Q: What is the target?

A: A NifU family protein from Spirochaetales, possibly just one domain of it. The binder is a 121-residue nanobody. All structures and binding outcomes here are computed predictions, with nothing measured experimentally.

Q: These are the starting sequences.

Target: MADNIEKSVIDAINAIRPALQNDGGDIEFINYDAESKNAHVKLVGACAGCPMSQLTLTNGVQRYIRETVDPEITVINDNQI

Nanobody: QVQLQESGGGLVQAGGSLRLSCAASRSFVLVRSLNWYRQPPGMQRELVATIDKNGRINYADSVKGRFTISRDRARNTVYLQMNSLKPEDTGVYYCNAIYLNLFRARDEEYWGQGTQVTVSS

Predicted structure:
């Protein structure tokens, strides 16, 4: 059952990659921790060097994941450890 | 931007059926909702049907049981099947799409130009 959530997160992340790539960026799935419900990602490309853009994009990805997969998931941008 | 193009409107007798289509120029991956509105003559635009990204559907009470919204994600198209049409269903039908903007907190809203539906008695 936890494996279905992780696969759903991976699939959801992959589905938005074309939209990010059109803007010169990308996103990489790192891992999903089922106990914390944290989905770790890494933002790549043109937006990786701008902290405000990274925060805004991370929040946007989180809204998308919460609506698509599970409303309790938190998206963690590993660029900002 | 997203362009929405409606088709399938026309003149039909009461009790008849029409199927409206709305083709979008962009993938539905980031869609939050796809909506049909209508504007009867001399009246305000009103929501008719909605389908969200998870497939949850809602209808206005006046069309429930007669109208069906559906989507084809592969063709980026949303449909409105209208059965048992009544003269009060006459109006301009608009396609509307709400997209999540990954880069801003605010969603993006898009409208088609509309298609006329006329139901004669």
């Amino acid at each position: 059952m936890a494996d279905n959530i992780e696969k759903s997160v991976i699939d959801a992340i992959n589905a938005i990659r074309p939209a990010l790539q059109n803007d010169g960026g990308d996103i990489e799935f790192i891992n999903y921790d089922a106990e914390s419900k944290n989905a770790h990602v890494k933002l790549v490309g043109a937006c990786a060097g701008c902290p405000m853009s990274q925060l805004t994009l991370t929040n946007g990805v989180q809204r998308y994941i919460r609506e698509t997969v599970d409303p309790e998931i938190t998206v963690i941008n590993d660029n900002q450890i | 931007q997203v362009q929405l193009q409606e088709s399938g409107g026309g003149l039909v007798q009461a009790g008849g059926s029409l199927r409206l289509s709305c083709a979008a120029s962009r993938s539905f991956v980031l869609v939050r909702s796809l909506n049909w509105y209508r504007q009867p003559p001399g009246m305000q635009r009103e929501l008719v049907a909605t389908i969200d990204k998870n497939g949850r559907i809602n209808y206005a009470d006046s069309v429930k049981g007669r109208f069906t919204i559906s989507r084809d994600r592969a063709r980026n198209t949303v449909y409105l099947q209208m059965n048992s049409l009544k003269p009060e269903d006459t109006g301009v039908y608009y396609c509307n799409a709400i997209y999540l903007n990954l880069f801003r907190a605010r969603d993006e809203e898009y409208w088609g130009q509309g298609t006329q539906v006329t139901v004669s008695s």

Where is the site?

A: On helical parts of the target, between Ala15 and Asp23 and between Thr56 and Glu67. Numbering runs sequentially along each chain, without an antibody numbering scheme. Every replacement is in the nanobody, and each mutant is made from the running best, initially the starting design.

Q: Val29 in CDR1 rests against the target's Ala15. Does V29Q hurt binding?

A: Yes, it is predicted to hurt badly. No reliable pose emerges, so new contacts are unknown. A long, polar glutamine probably suits this small nonpolar contact poorly.

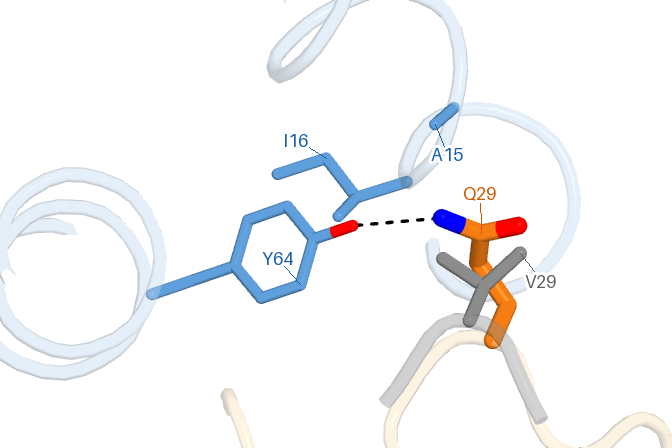
V29Q near the target's Ala15, Ile16 and Tyr64, with the old side chain gray, the new one orange and target residues blue. These views use one predicted model apiece and draw its polar contacts as dashes; only those that persist from model to model count as bonds in the text.

Q: Its neighbour Leu30 lies against the target's Ile16 and Tyr64. What does L30F do to the interaction?

A: Nothing notable; the predicted interaction holds. Phenylalanine keeps both contacts and reaches the target's Ala19, while the binder's Val29 loses Ala15. The patch seems to accept a larger hydrophobic group without rewarding it, and leucine stays.

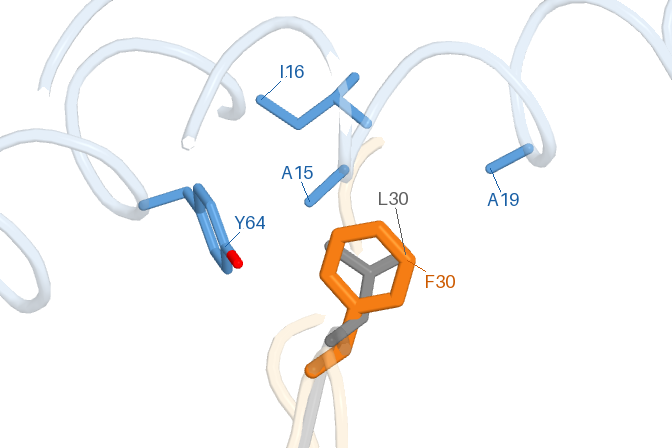
L30F with the target's Ala15, Ile16, Ala19 and Tyr64.

Q: Arg104 in CDR3 only grazes the target's Thr56 and Arg63. Following R104L, how does the binder compare with the running best?

A: It is predicted to bind better and becomes the running best. Leucine merely brushes Thr56, but the binder's Val29, Phe103 and Ala105 gain contacts with the target's Tyr64, Cys47 and Asn59, respectively. The binder's Asn54 loses a hydrogen bond to the target's Glu67 backbone. Removing a positive charge near Arg63 may let the loop settle more closely.

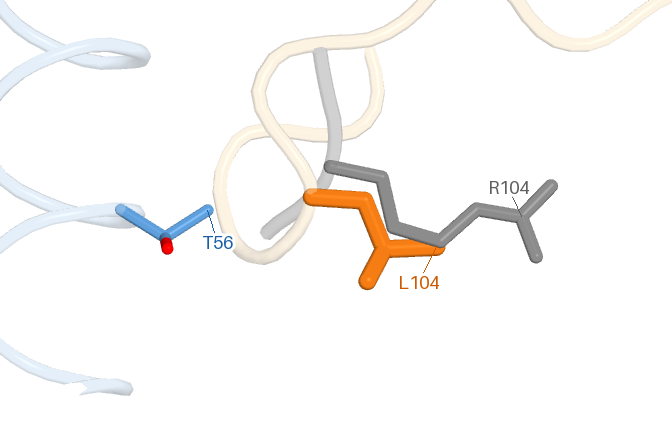
R104L beside the target's Thr56.

Q: Asn54 in CDR2 now hardly reaches the target's Glu67. Tell me whether N54H affects binding.

A: It doesn't appear to in the prediction, so it is left out. Histidine hydrogen-bonds to the Glu67 backbone and touches the target's Thr68. The binder's Arg32 and Lys53 engage Glu67 further, while its Phe103 loses the target's Cys47. Extra contacts at this edge apparently add little.

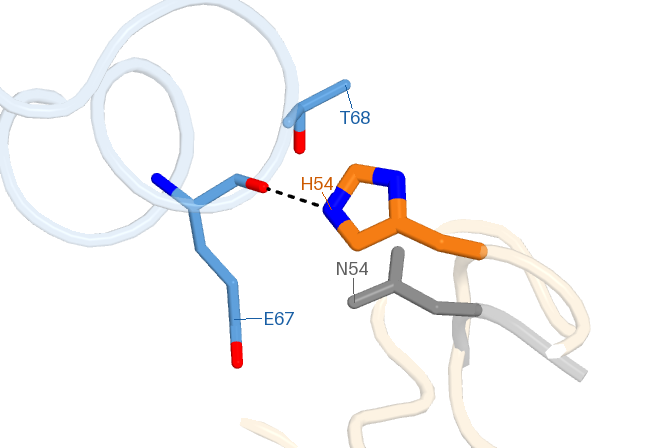
N54H with the target's Glu67 and Thr68.

Q: Leu102 in CDR3 nestles among the target's Ile16, Leu20, Gly60 and Val61. Is the L102M mutant a poorer binder than the running best?

A: Yes, a far poorer one by prediction, with no dependable pose. Methionine is hydrophobic too, but longer and more flexible, which suggests that this pocket depends on shape.

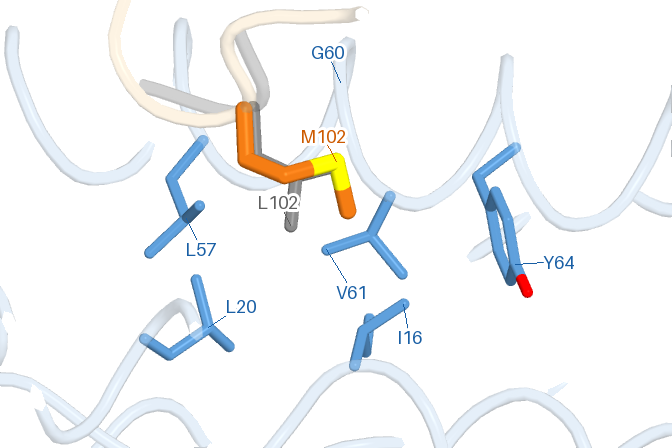
L102M among the target's Ile16, Leu20, Leu57, Gly60, Val61 and Tyr64.

Q: Ala105 in CDR3 touches the target's Asn59. Does binding get worse or better with A105D?

A: Most likely neither, as modelled, and alanine stays. Aspartate keeps Asn59, adds the target's Gly60 and forms a salt bridge with its Arg63. However, the binder's Leu100 loses Arg63 and its Phe103 loses the target's Cys47, which may cancel the gain.

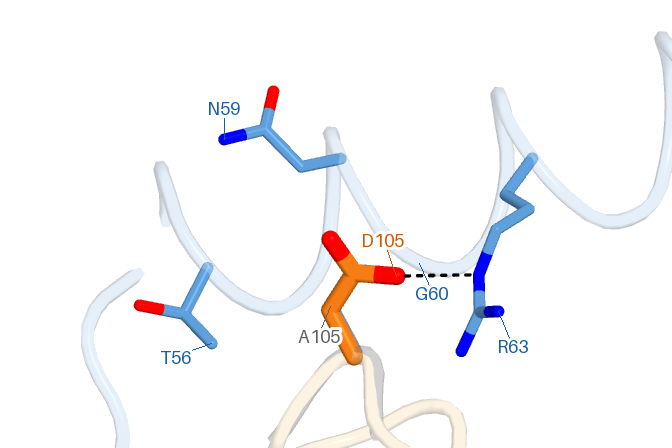
A105D with the target's Thr56, Asn59, Gly60 and Arg63.

Q: Leu100 in CDR3 leans on the target's Arg63 and Tyr64. Does L100N hurt binding?

A: Yes, predicted binding suffers. Asparagine hydrogen-bonds to Arg63 but gives up the packing against both residues. The binder's Arg26 gains a salt bridge to the target's Asp23, and its Lys53 loses a hydrogen bond to the target's Thr68. The new polar contacts seem a poor substitute for leucine's nonpolar fit.

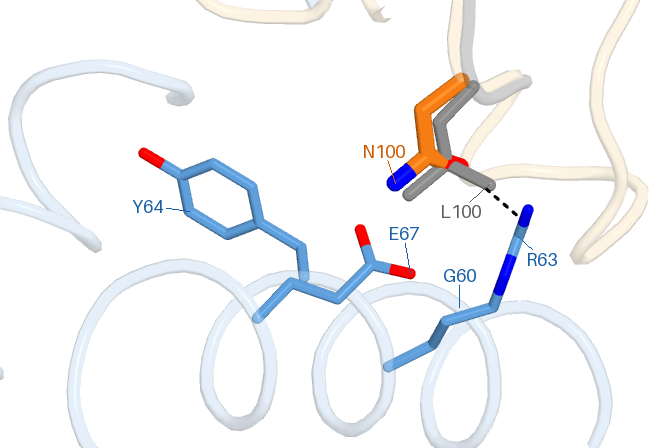
L100N with the target's Gly60, Arg63, Tyr64 and Glu67.

Q: In the running best, Val29 touches both Ala15 and Tyr64 of the target. Say what V29S does to the interaction.

A: It greatly loosens the predicted interaction, leaving no trustworthy pose. Serine is small and glutamine long, yet they fare alike, so the likely common cause is the loss of valine's hydrophobic surface.

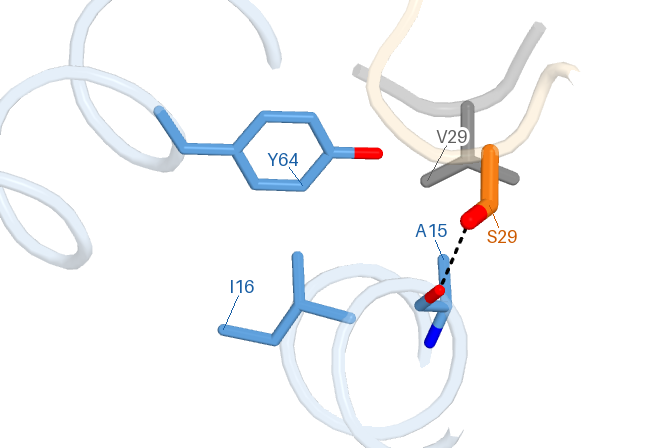
V29S near the target's Ala15, Ile16 and Tyr64.

Q: Back to Leu100, against the target's Arg63 and Tyr64. How does L100Y compare with the running best?

A: It is expected to bind worse. Tyrosine keeps both contacts and also touches and hydrogen-bonds to the target's Glu67, and CDR2 gains contacts too. But the binder's Val29, Leu102 and Phe103 lose the target's Tyr64, Gly60 and Cys47, respectively. The bulky ring may make its own contacts at its neighbours' expense.

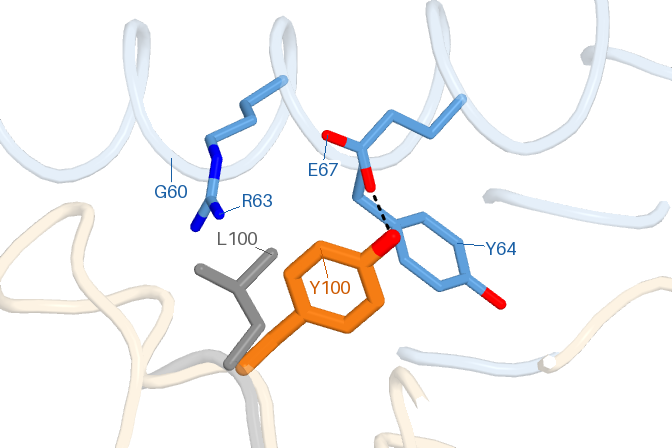
L100Y with the target's Gly60, Arg63, Tyr64 and Glu67.

Q: Asp107 in CDR3 forms a salt bridge with the target's Arg63. Does D107V affect binding?

A: It seems to: predicted binding weakens. Valine scarcely reaches Arg63. The binder's Ala105 gains a backbone hydrogen bond to that arginine, while its Phe103 loses the target's Cys47. A backbone bond probably cannot replace a well-placed charge pair.

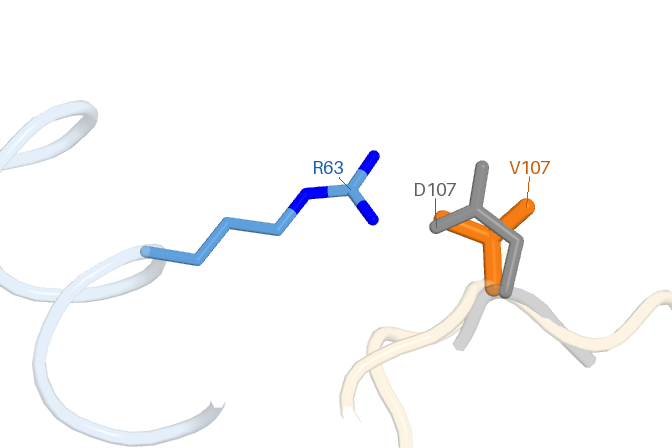
D107V beside the target's Arg63.

Q: Leu30 still contacts the target's Ile16 and Tyr64. Is the L30I mutant a poorer binder than the running best?

A: Yes, much poorer in the prediction, with no convincing pose. Since phenylalanine is tolerated, size is an unlikely cause. Isoleucine branches right next to the backbone, unlike leucine and phenylalanine, and that may disturb the loop or its packing.

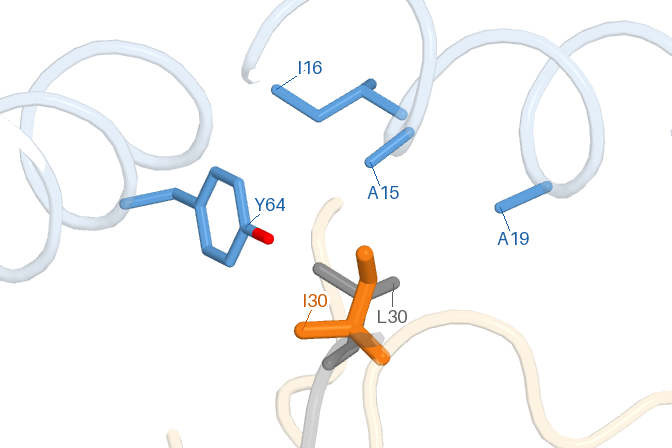
L30I with the target's Ala15, Ile16, Ala19 and Tyr64.

Q: Leu102 fills the pocket formed by the target's Ile16, Leu20, Gly60 and Val61. Does binding get worse or better with L102N?

A: Far worse, the prediction suggests, and the pose is uncertain. Asparagine resembles leucine in outline, but burying its amide among nonpolar groups would probably cost hydrogen bonds to water with little in return.

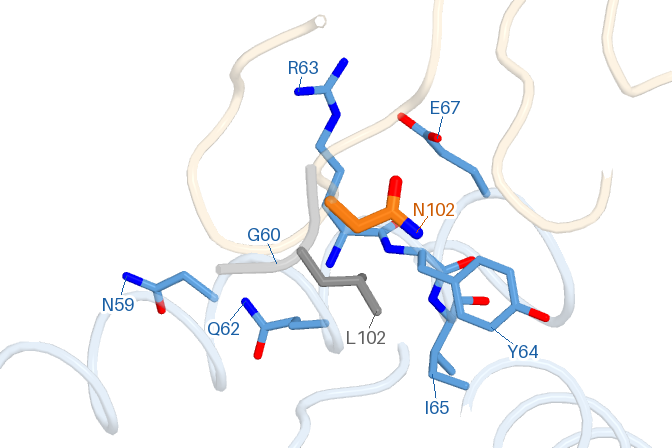
L102N laid onto the earlier design's pose, with the target's Asn59, Gly60, Gln62, Arg63, Tyr64, Ile65 and Glu67.

Q: Does L100I, where leucine meets the target's Arg63 and Tyr64, hurt binding?

A: Yes, severely as modelled, and no credible pose remains. Isoleucine matches leucine in size and is just as nonpolar, so its different branching is the likely problem. Alongside asparagine and tyrosine, this suggests that both chemistry and shape matter here.

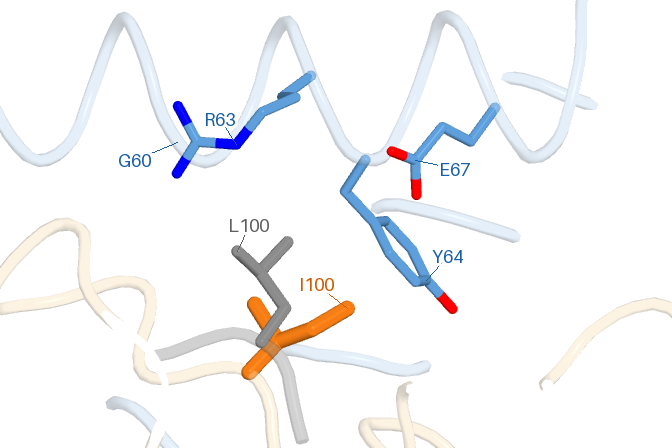
L100I with the target's Gly60, Arg63, Tyr64 and Glu67.

Q: Ala105 sits against the target's Asn59. What does A105L do to the interaction?

A: It sharply loosens the computed interaction, and the binder cannot be placed reliably. Aspartate is tolerated, so some growth is possible. Leucine may be too bulky, and it cannot pair with the target's nearby Arg63.

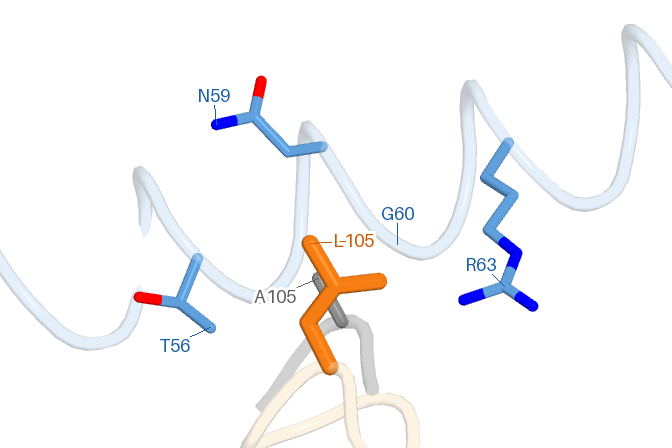
A105L with the target's Thr56, Asn59, Gly60 and Arg63.

Q: Lys53 in CDR2 touches the target's Glu67 and hydrogen-bonds to its Thr68. Following K53N, how does the binder compare with the running best?

A: It is predicted to bind comparably, so lysine stays. Asparagine hydrogen-bonds to Glu67 instead, and the binder's Leu30 loses the target's Ile16. One polar contact seems about as useful as another here.

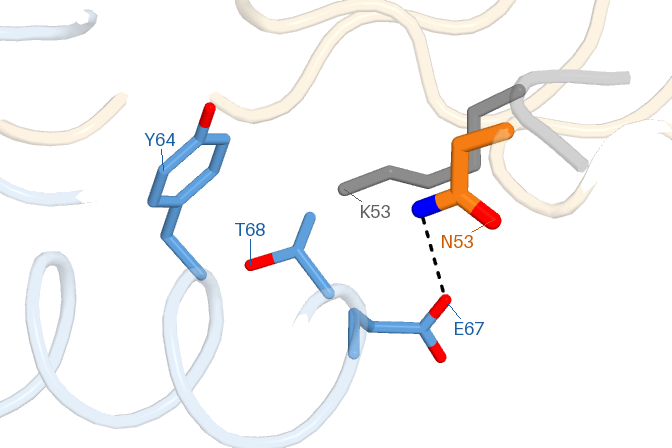
K53N with the target's Tyr64, Glu67 and Thr68.

Q: Tell me whether L102F, in leucine's pocket of target residues Ile16, Leu20, Gly60 and Val61, affects binding.

A: It seems to: computed binding weakens drastically, without a well-defined pose. The ring is probably too large. With methionine and asparagine faring as badly, the pocket appears to need a nonpolar side chain shaped like leucine.

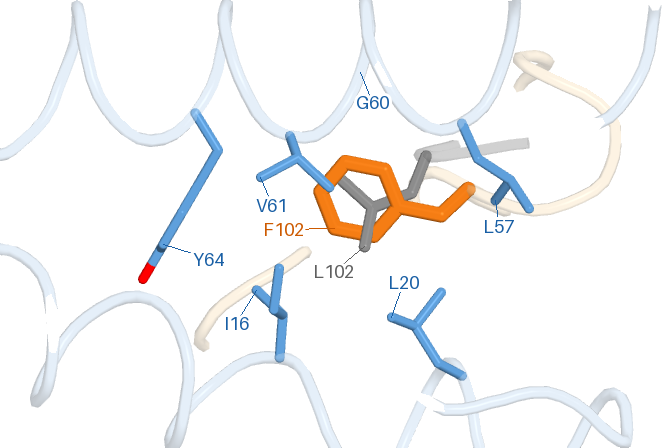
L102F among the target's Ile16, Leu20, Leu57, Gly60, Val61 and Tyr64.

Q: Asp107 pairs with the target's Arg63. Is the D107E mutant a poorer binder than the running best?

A: Yes, it is expected to be poorer, although glutamate keeps the salt bridge. The binder's Arg26 gains a bridge to the target's Asp23, and its Lys53 loses the hydrogen bond to the target's Thr68. These contacts don't clearly explain the drop. Perhaps the shorter aspartate holds the charge in a better position.

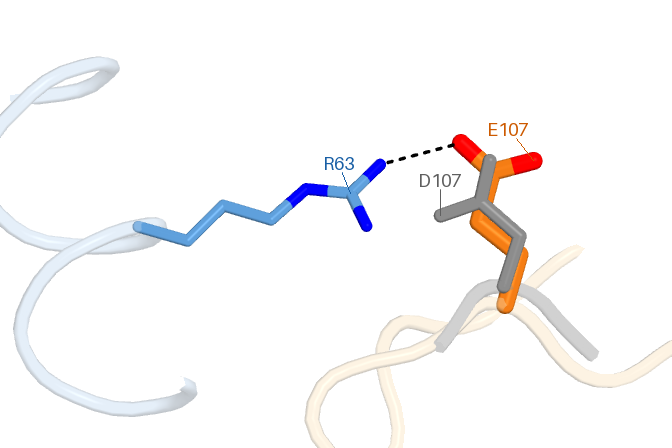
D107E beside the target's Arg63.

Q: Arg32 in CDR1 forms a salt bridge with the target's Glu67 and lies close to its positively charged Arg63. Does binding get worse or better with R32Q?

A: Better, according to the prediction, and this mutant becomes the running best. Glutamine hydrogen-bonds to Arg63, the binder's Lys53 takes over the bridge to Glu67, and its Phe103 gains a backbone hydrogen bond to the target's Thr56. The binder's Leu30, Lys53 and Phe103 lose the target's Ile16, Thr68 and Cys47, respectively. Turning repulsion into a hydrogen bond probably outweighs those losses.

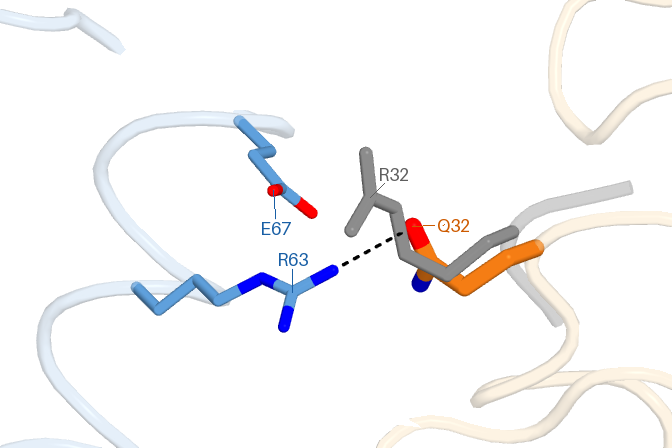
R32Q with the target's Arg63 and Glu67.

Q: Which design is best overall?

A: The one carrying R32Q+R104L. It is predicted to bind far better than the starting design, with a confidently modelled interface.

Its sequence is: QVQLQESGGGLVQAGGSLRLSCAASRSFVLVQSLNWYRQPPGMQRELVATIDKNGRINYADSVKGRFTISRDRARNTVYLQMNSLKPEDTGVYYCNAIYLNLFLARDEEYWGQGTQVTVSS

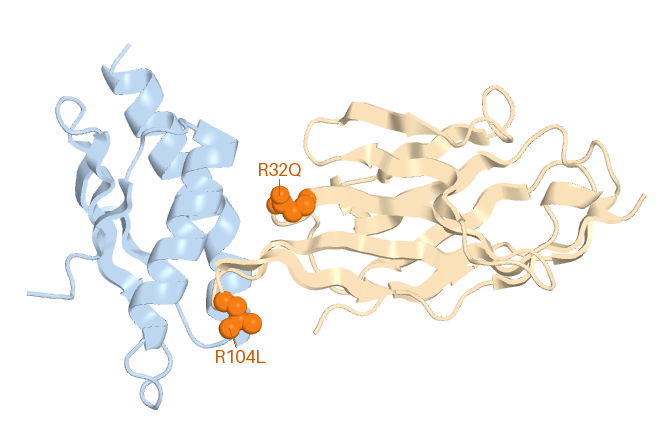
The whole final complex, with the target pale blue, the binder pale orange and side chains that differ from the start as orange spheres.

Q: What does this target want from a binder?

A: The predictions favor a closely fitted hydrophobic core: Leu102 against the target's Ile16, Leu20 and Gly60, Leu100 against its Arg63 and Tyr64, and Val29 against its Ala15 and Tyr64. Binder position 30 takes leucine or phenylalanine. The binder's Phe103 covers the target's Leu20, Asp23 and Leu57, though no mutant tests its importance.

Around the target's Arg63, they favor neutral or acidic partners: Gln32, Leu104, the short Asp107, and alanine or aspartate at 105. Both improvements remove a binder arginine near that residue. Binder positions 53 and 54 tolerate the polar alternatives tried.

In the binder, the predictions argue against positive charge near the target's Arg63, polar residues at 29, 100 or 102, isoleucine at 30 or 100, aromatic rings at 100 or 102, methionine at 102, leucine at 105, and lengthening or neutralizing Asp107.